The surface that the binder covers is a stretch of β-strands bordered by loops, with aromatic and aliphatic side chains lying among polar and charged ones. It belongs to a DUF6916 domain-containing protein from Gammaproteobacteria.

Target sequence: MEKYNFETLSTLLGQTLRTRVDDTEVEVEILDVARTATHGDKWDAFALYLKHQNDDVMFNQGIYEFSHPELGTAQLFVSPNSHEELEIIFSRRIQPQSEQ

The binder is a helical miniprotein of 91 residues. Its second helix lies across the strands, and its third and fourth helices add contacts at one side.

Starting design: SLSPMAQFKLTIAGMKANAKEGAKEMAKLKGNDNLALKEQFAGHFYKIMVQLLMKAMEIVKDDPEQYQKMKSMHDEAIDGKFYDALMAEAQ

Predicted structure:
Amino acid sequence: MEKYNFETLSTLLGQTLRTRVDDTEVEVEILDVARTATHGDKWDAFALYLKHQNDDVMFNQGIYEFSHPELGTAQLFVSPNSHEELEIIFSRRIQPQSEQ
Amino acid sequence: SLSPMAQFKLTIAGMKANAKEGAKEMAKLKGNDNLALKEQFAGHFYKIMVQLLMKAMEIVKDDPEQYQKMKSMHDEAIDGKFYDALMAEAQ
């Protein structure tokens, strides 16, 4: 989960993540990584955009397990933007006690 | 096209719907030991709430009373008030 961060994901654009939808293993492409409006001094925030082209698979909003050799395995909350494009939101609070 | 008043009312309705849905989804995670998953859910609804608050502020930018009311809510959200309330629903 810690390896799923803005900087690391940005280096992997165009690579694929593995996931499973019901009994079907699916590969999804890392399409883009973008800062969200919540990003700033108090929040490390970004959206991960994924693309897939498997006509036999439908993603619903919910939890899916993703894996990648460099990122490891993580359960992520997926919001479909369309049949082909998926969005995953990361909002991680920046701890002020140790670093200010 | 919608008037600024109608746009504002729809945005407020969206904020209420997001809070209700967020609380409902977080409550389903009670007893789940996966903290990272709870943070994923809370982060999602938190991002939507801040986006809606920013939209509300833009719509009412020329109404100082309403703008300050929306800005106060936005600043509280950035401080974590809404996110923490969502996480509490999952305890």

All structures and binding outcomes described here are computational estimates, and none has been measured. Each variant is made from, and compared with, the best design so far, called the parent.

The first replacement is M54V, in helix 2, where the binder's methionine rests against Ala37 in a target loop. The variant is a poorer predicted binder. Valine only grazes Ala37, probably because its short, branched side chain lacks the reach of methionine. Elsewhere, binder Lys47 gains a salt bridge to target Glu87, and the backbone of binder Gly43 loses its hydrogen bond to target Ser91. Methionine is kept.

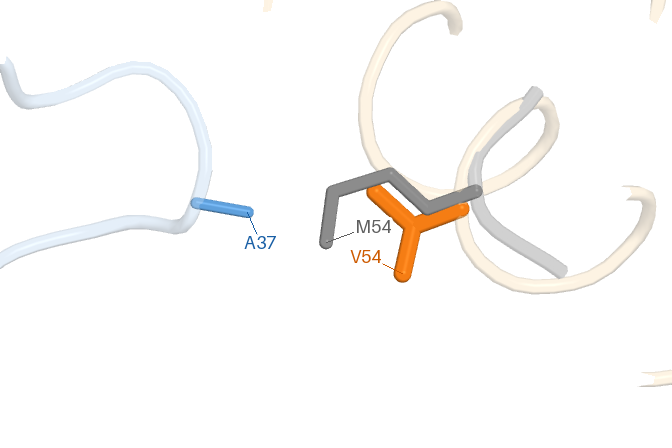
M54V beside target Ala37, with the old side chain in gray, the new one in orange and the target in blue. Here and below, any dashes link polar atoms that lie close in one sampled model; the description keeps to bonds found in a majority of the models.

L37P changes a leucine near the start of helix 2 that leans on target Ile63. Predicted binding is greatly reduced. Proline still meets Ile63, but binder Gln40, a turn along the helix, loses its hydrogen bond to the backbone of target Ile89. Proline has no amide hydrogen and restricts the backbone, so it may distort this part of the helix even while keeping its own contact.

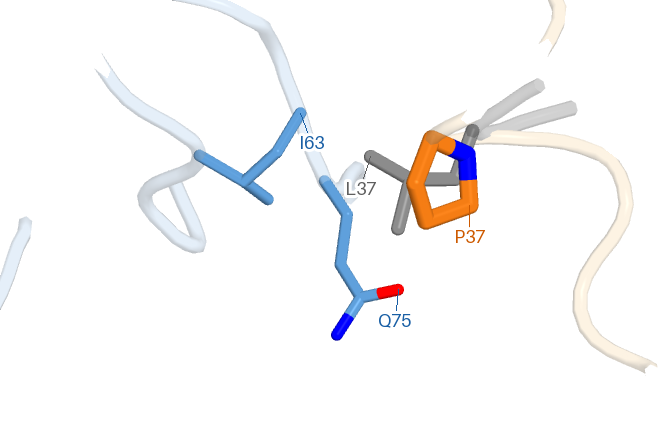
L37P with target Ile63 and Gln75.

A36L+Y83E+D84A alters separate parts of the interface. In the parent, Ala36 of helix 2 touches target Met1, while on helix 4 Tyr83 lies against target Trp43 and Asp84 forms a salt bridge with target Arg93. The combination is predicted to be severely damaging. The binder can no longer be placed reliably on the target, so there are no new contacts to interpret, and the blame cannot be divided among the replacements.

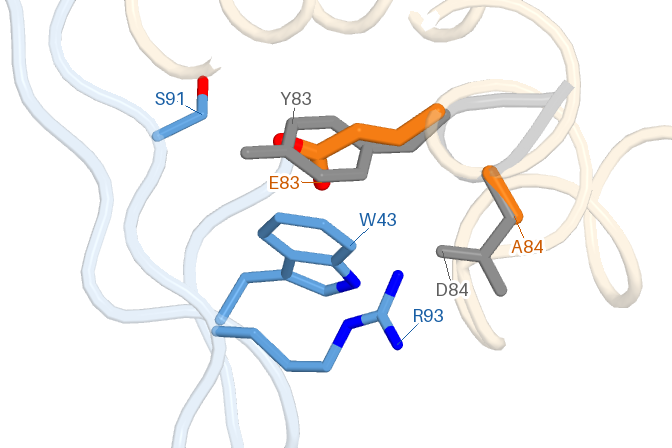
Y83E and D84A, laid onto the parent's pose, with target Trp43, Ser91 and Arg93.

V50I adds a methylene group to a helix 2 valine that sits on target Thr38. This is predicted to impair binding. Isoleucine contacts target Ala37 instead, binder Gly43 loses its hydrogen bond to target Ser91, and binder Lys47 pairs with target Glu87. The fit against this loop may be close enough that a little extra bulk shifts the helix.

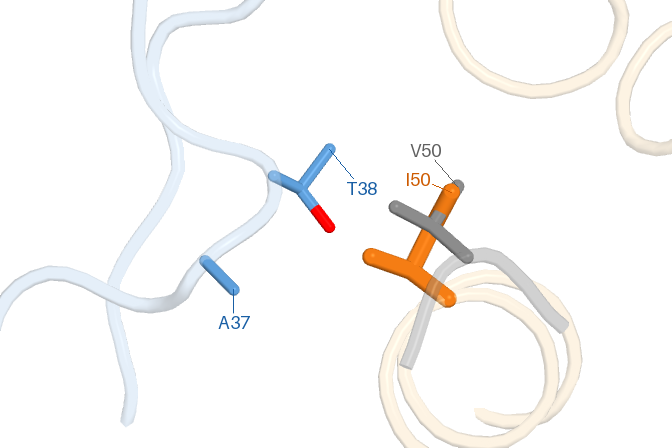
V50I next to target Ala37 and Thr38.

In F41W, tryptophan takes the place of a helix 2 phenylalanine that contacts target Ile63 and Phe77. The result is a much poorer predicted binder. Tryptophan keeps both partners and the salt bridge to target Glu87 appears again, but binder Gln40 and Gly43 lose their hydrogen bonds to target Ile89 and Ser91, and binder Lys47 leaves target Thr36. A likely explanation is that the larger ring keeps the helix from settling onto the strands.

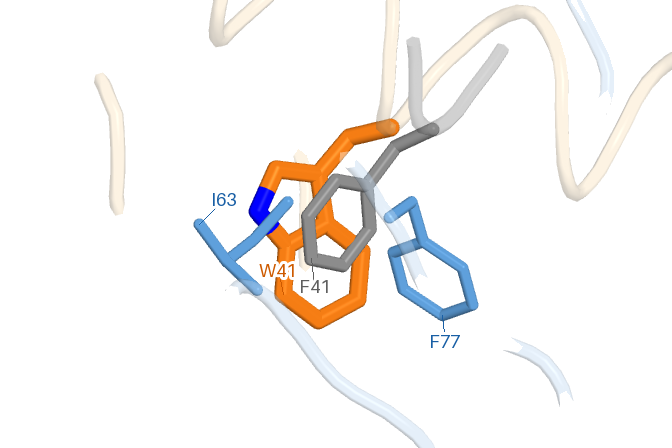
F41W with target Ile63 and Phe77.

The variant A36T+Y46M+Y83M replaces the alanine beside target Met1 and both tyrosines around target Trp43. Of these, binder Tyr46 also hydrogen-bonds to Trp43 and touches target Thr38 and Ser91. The set is predicted to be strongly deleterious. The new threonine finds no stable partner, binder Met46 retains only target Thr38, and binder Met83 stays on Trp43. Hydrogen bonds to target Gln75 and Ser91 disappear, although some contacts form, including one from binder Glu39 to Trp43. Poorer packing around the tryptophan could contribute, but no replacement is tested alone here.

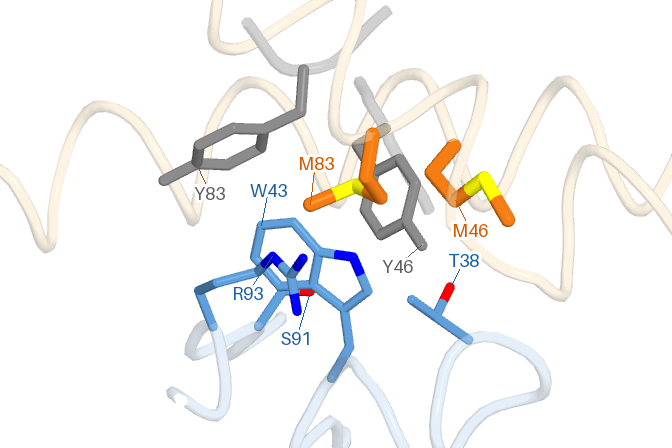
Y46M and Y83M among target Thr38, Trp43, Ser91 and Arg93.

Y83R changes only the helix 4 tyrosine that lies against target Trp43. Predicted binding is sharply reduced, and the model gives no dependable arrangement of the complex. Target Arg93 is nearby, so a long, positively charged side chain may be repelled here.

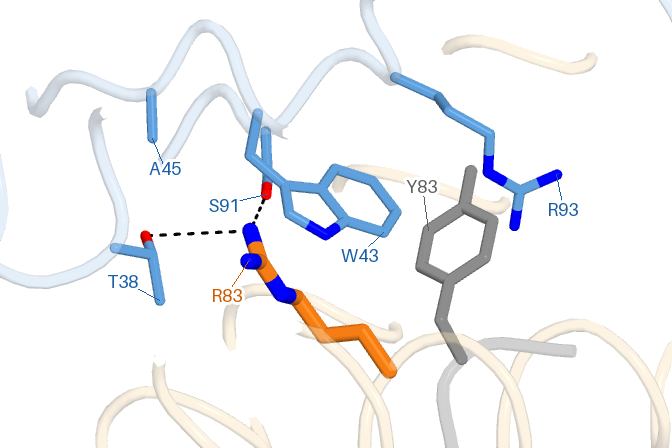
Y83R with target Thr38, Trp43, Ala45, Ser91 and Arg93.

G43I+Y46S+V50E changes successive turns of helix 2. In the parent, the Gly43 backbone hydrogen-bonds to target Ser91, Tyr46 lies among target Thr38, Trp43 and Ser91, and Val50 rests on target Thr38. These replacements are predicted to impair binding severely, and the starting design remains the parent. The modelled complex is too uncertain for its contacts to be read. Isoleucine may crowd the place where glycine lets the helix approach the strand, serine gives up the ring against Trp43, and glutamate brings a charge into a nonpolar contact, but their separate effects are unknown.

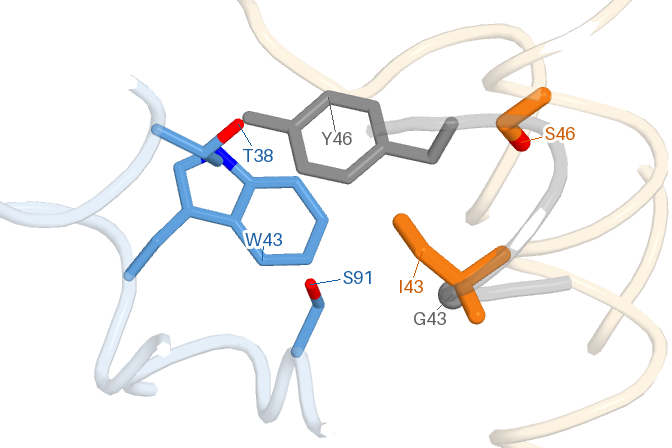
Y46S and G43I with target Thr38, Trp43 and Ser91.

Y83T exchanges the helix 4 tyrosine on target Trp43 for a small, uncharged residue. This replacement is predicted to improve binding, and the variant becomes the parent. Threonine maintains the contact with Trp43, and at a distance binder Leu37 gains one with target Leu76. An aromatic ring is apparently not required at binder position 83, although the local contacts do not explain why threonine is favored.

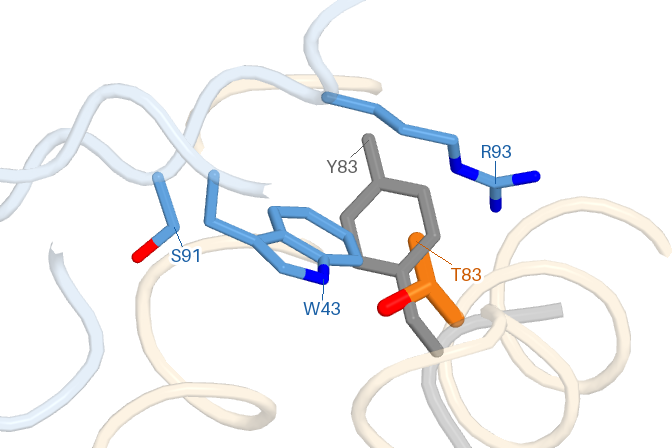
Y83T with target Trp43, Ser91 and Arg93.

Y46H puts a smaller ring in place of the helix 2 tyrosine that touches target Thr38, Trp43 and Ser91 and hydrogen-bonds to Trp43. The variant is a poorer predicted binder and is set aside. Histidine reaches Thr38 and Trp43 but lacks the hydrogen bond and the Ser91 contact, which may account for the difference. Binder Val50 also comes away from target Thr38, while binder Ile78 gains packing against target Trp43.

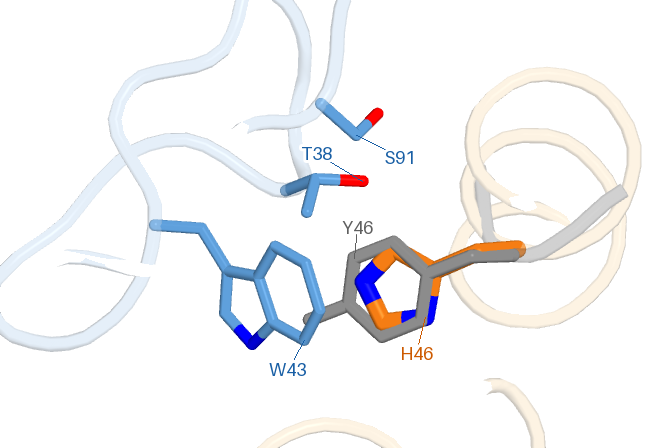
Y46H with target Thr38, Trp43 and Ser91.

Y46H+K47D+T83Y combines that histidine with a charge reversal at binder Lys47, which lies on target Thr36 and Ile89, and returns binder Thr83, beside target Trp43, to tyrosine. Together they are predicted to be beneficial, and all three are carried forward. Binder Asp47 keeps the lysine's packing partners and hydrogen-bonds to target Thr36 and Thr38. Binder His46 and Tyr83 both contact Trp43, the histidine with a hydrogen bond. Among other shifts, binder Phe45 reaches target Phe77, binder Met26 takes over from Phe41 on target Ile63, and binder Asn34 loses its hydrogen bond to target Gln75. A short carboxylate suits threonine hydroxyls, which makes aspartate a plausible contributor, but the gain can be assigned only to the set.

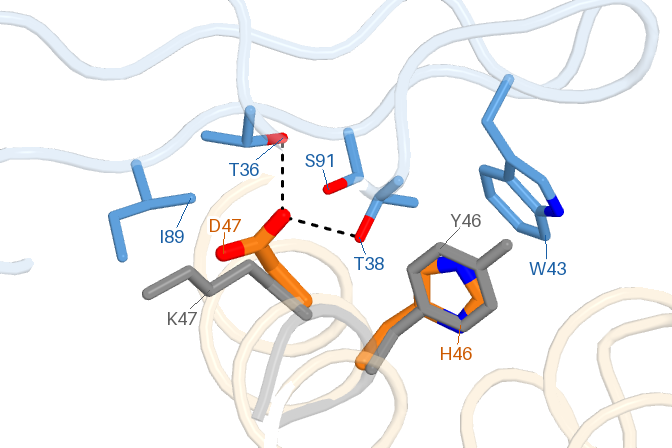
K47D and Y46H with target Thr36, Thr38, Trp43, Ile89 and Ser91.

I78L moves the branch point of a helix 3 residue whose backbone hydrogen-bonds to target Trp43. Predicted binding is essentially unchanged, and the parent keeps isoleucine. Leucine makes the same bond, as is reasonable for an interaction that uses the main chain.

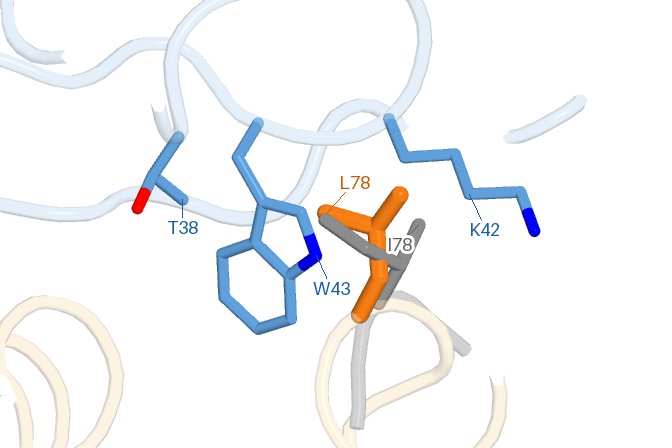
I78L near target Thr38, Lys42 and Trp43.

On helix 1, N18R replaces an asparagine that only brushes target Gln61. The change is predicted to be neutral and is not retained. Arginine makes equally faint contact, so this position is probably too peripheral for the added length and charge to matter.

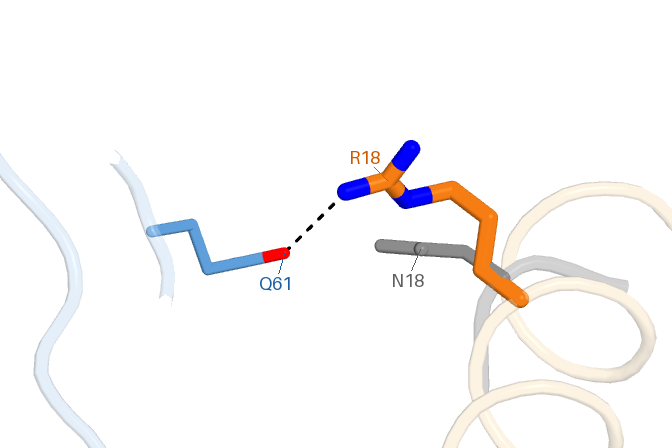
N18R beside target Gln61.

D47Q substitutes a longer, neutral amide for the binder aspartate that hydrogen-bonds to target Thr36 and Thr38. It is predicted to be deleterious, so aspartate stays. Glutamine bonds to target Thr36, Ser91 and the backbone of Phe90, yet merely rests against Thr38, and binder His46 loses its hydrogen bond to target Trp43. This single replacement suggests that the match between carboxylate and threonines is worth more than the alternative contacts that glutamine finds.

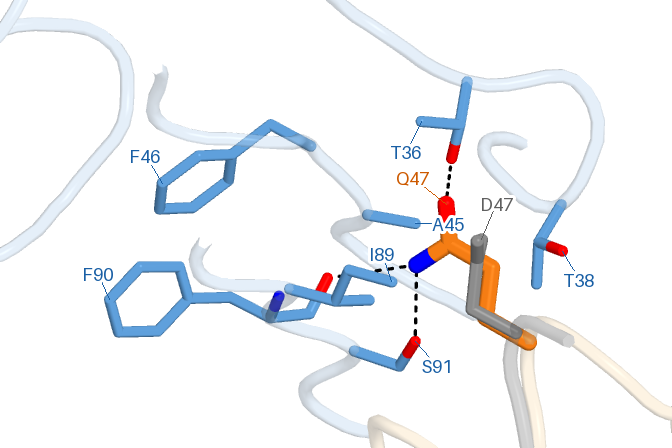
D47Q with target residues including Thr36, Thr38, Ile89, Phe90 and Ser91.

F41I+G43N+H44N reworks the middle of helix 2. In the parent, Phe41 contacts target Phe77, the Gly43 backbone bonds to target Ser91, and His44 lies across target Phe77 and Ile89. The combination is predicted to be tolerated, with no clear gain, and the parent stands. Binder Ile41 touches target Ile63 and Phe77, binder Asn43 meets target Phe90 and Ser91 and bonds to the latter's backbone, and binder Asn44 keeps only Phe77. Gains and losses may cancel, or each replacement may matter little.

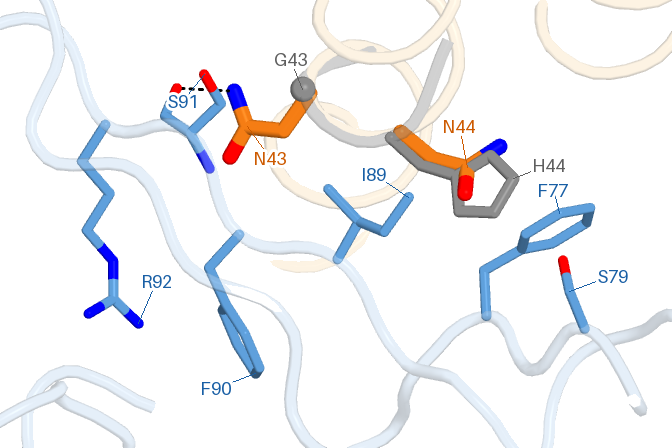
G43N and H44N with target residues including Phe77, Ile89, Phe90 and Ser91.

F41V shortens the binder phenylalanine on target Phe77 to a small aliphatic side chain. The variant is a better predicted binder and becomes the parent. Valine still touches Phe77, and helix 1 now contributes Glu21, hydrogen-bonded to target Gln61, and Glu25, lying against Phe77. Binder Asn34 regains its bond to target Gln75, while binder Met26 leaves target Ile63 and binder His46 loses its bond to target Trp43. Taken with the tryptophan result, this suggests that less bulk at position 41 lets the surrounding helices fit around Phe77 more easily.

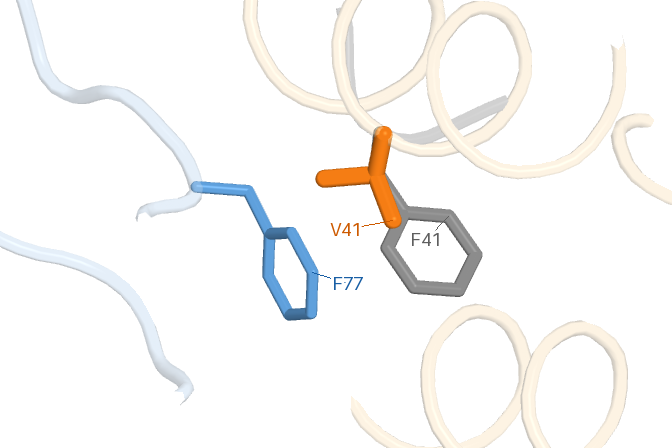
F41V against target Phe77.

E25Y introduces an aromatic ring where the helix 1 glutamate meets target Phe77. Predicted binding stays about the same, and glutamate is retained. Tyrosine keeps that contact and hydrogen-bonds to the backbone of target Gln61, but binder Glu21 loses its own bond to Gln61, so one interaction may simply be traded for another.

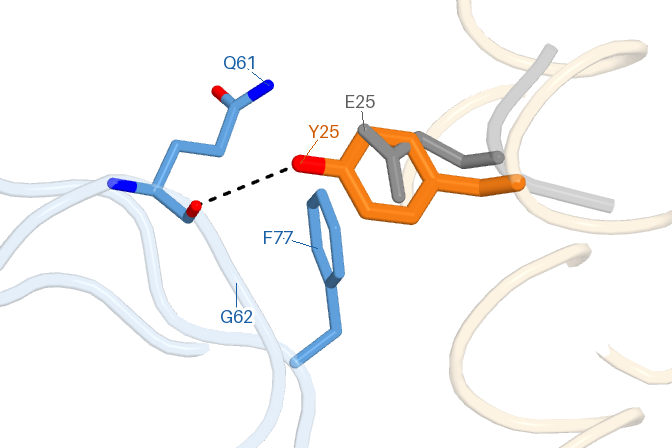
E25Y with target Gln61, Gly62 and Phe77.

The best design overall differs from the start by F41V+Y46H+K47D. It is a much better predicted binder than the starting design, and its interface is modelled with confidence.

Final design: SLSPMAQFKLTIAGMKANAKEGAKEMAKLKGNDNLALKEQVAGHFHDIMVQLLMKAMEIVKDDPEQYQKMKSMHDEAIDGKFYDALMAEAQ

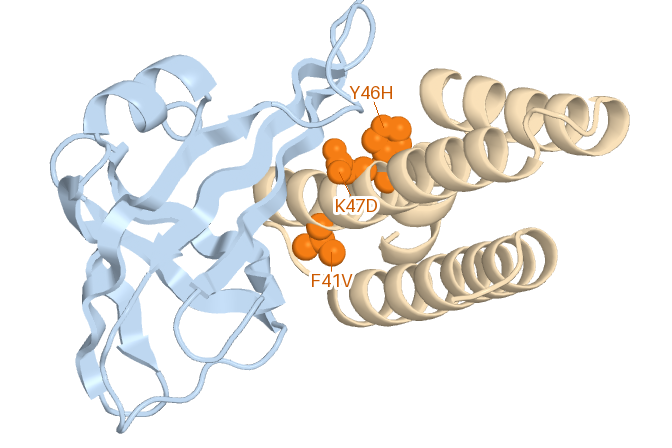
The final complex, with the target in pale blue, the binder in pale orange and the side chains that differ from the start as orange spheres.

For this target, the predictions favor an undistorted helix seated closely on the strands. Binder Leu37 supplies hydrophobic contact with target Ile63 and Leu76, while Gln40 hydrogen-bonds to the target backbone at Phe77 and Ile89, and the Gly43 backbone bonds to target Ser91. Position 41 does best with a small hydrophobic side chain, which joins binder Glu25, His44 and Phe45 around target Phe77. Facing the target loop from Thr36 to Thr38, the preferred binder residues are aspartate at 47 to accept hydrogen bonds, a compact valine at 50 and a long methionine at 54.

Target Trp43 is held by binder positions 46, 78 and 83, with binder Asp79 and Asp84 forming salt bridges to target Lys42 and Arg93 alongside. The favored designs have an uncharged tyrosine or threonine at 83 and a ring at 46, where histidine comes out ahead only together with Asp47 and Tyr83. The predictions argue against proline at 37, tryptophan at 41 and arginine at 83 most strongly, and also against glutamine at 47, isoleucine at 50 and valine at 54.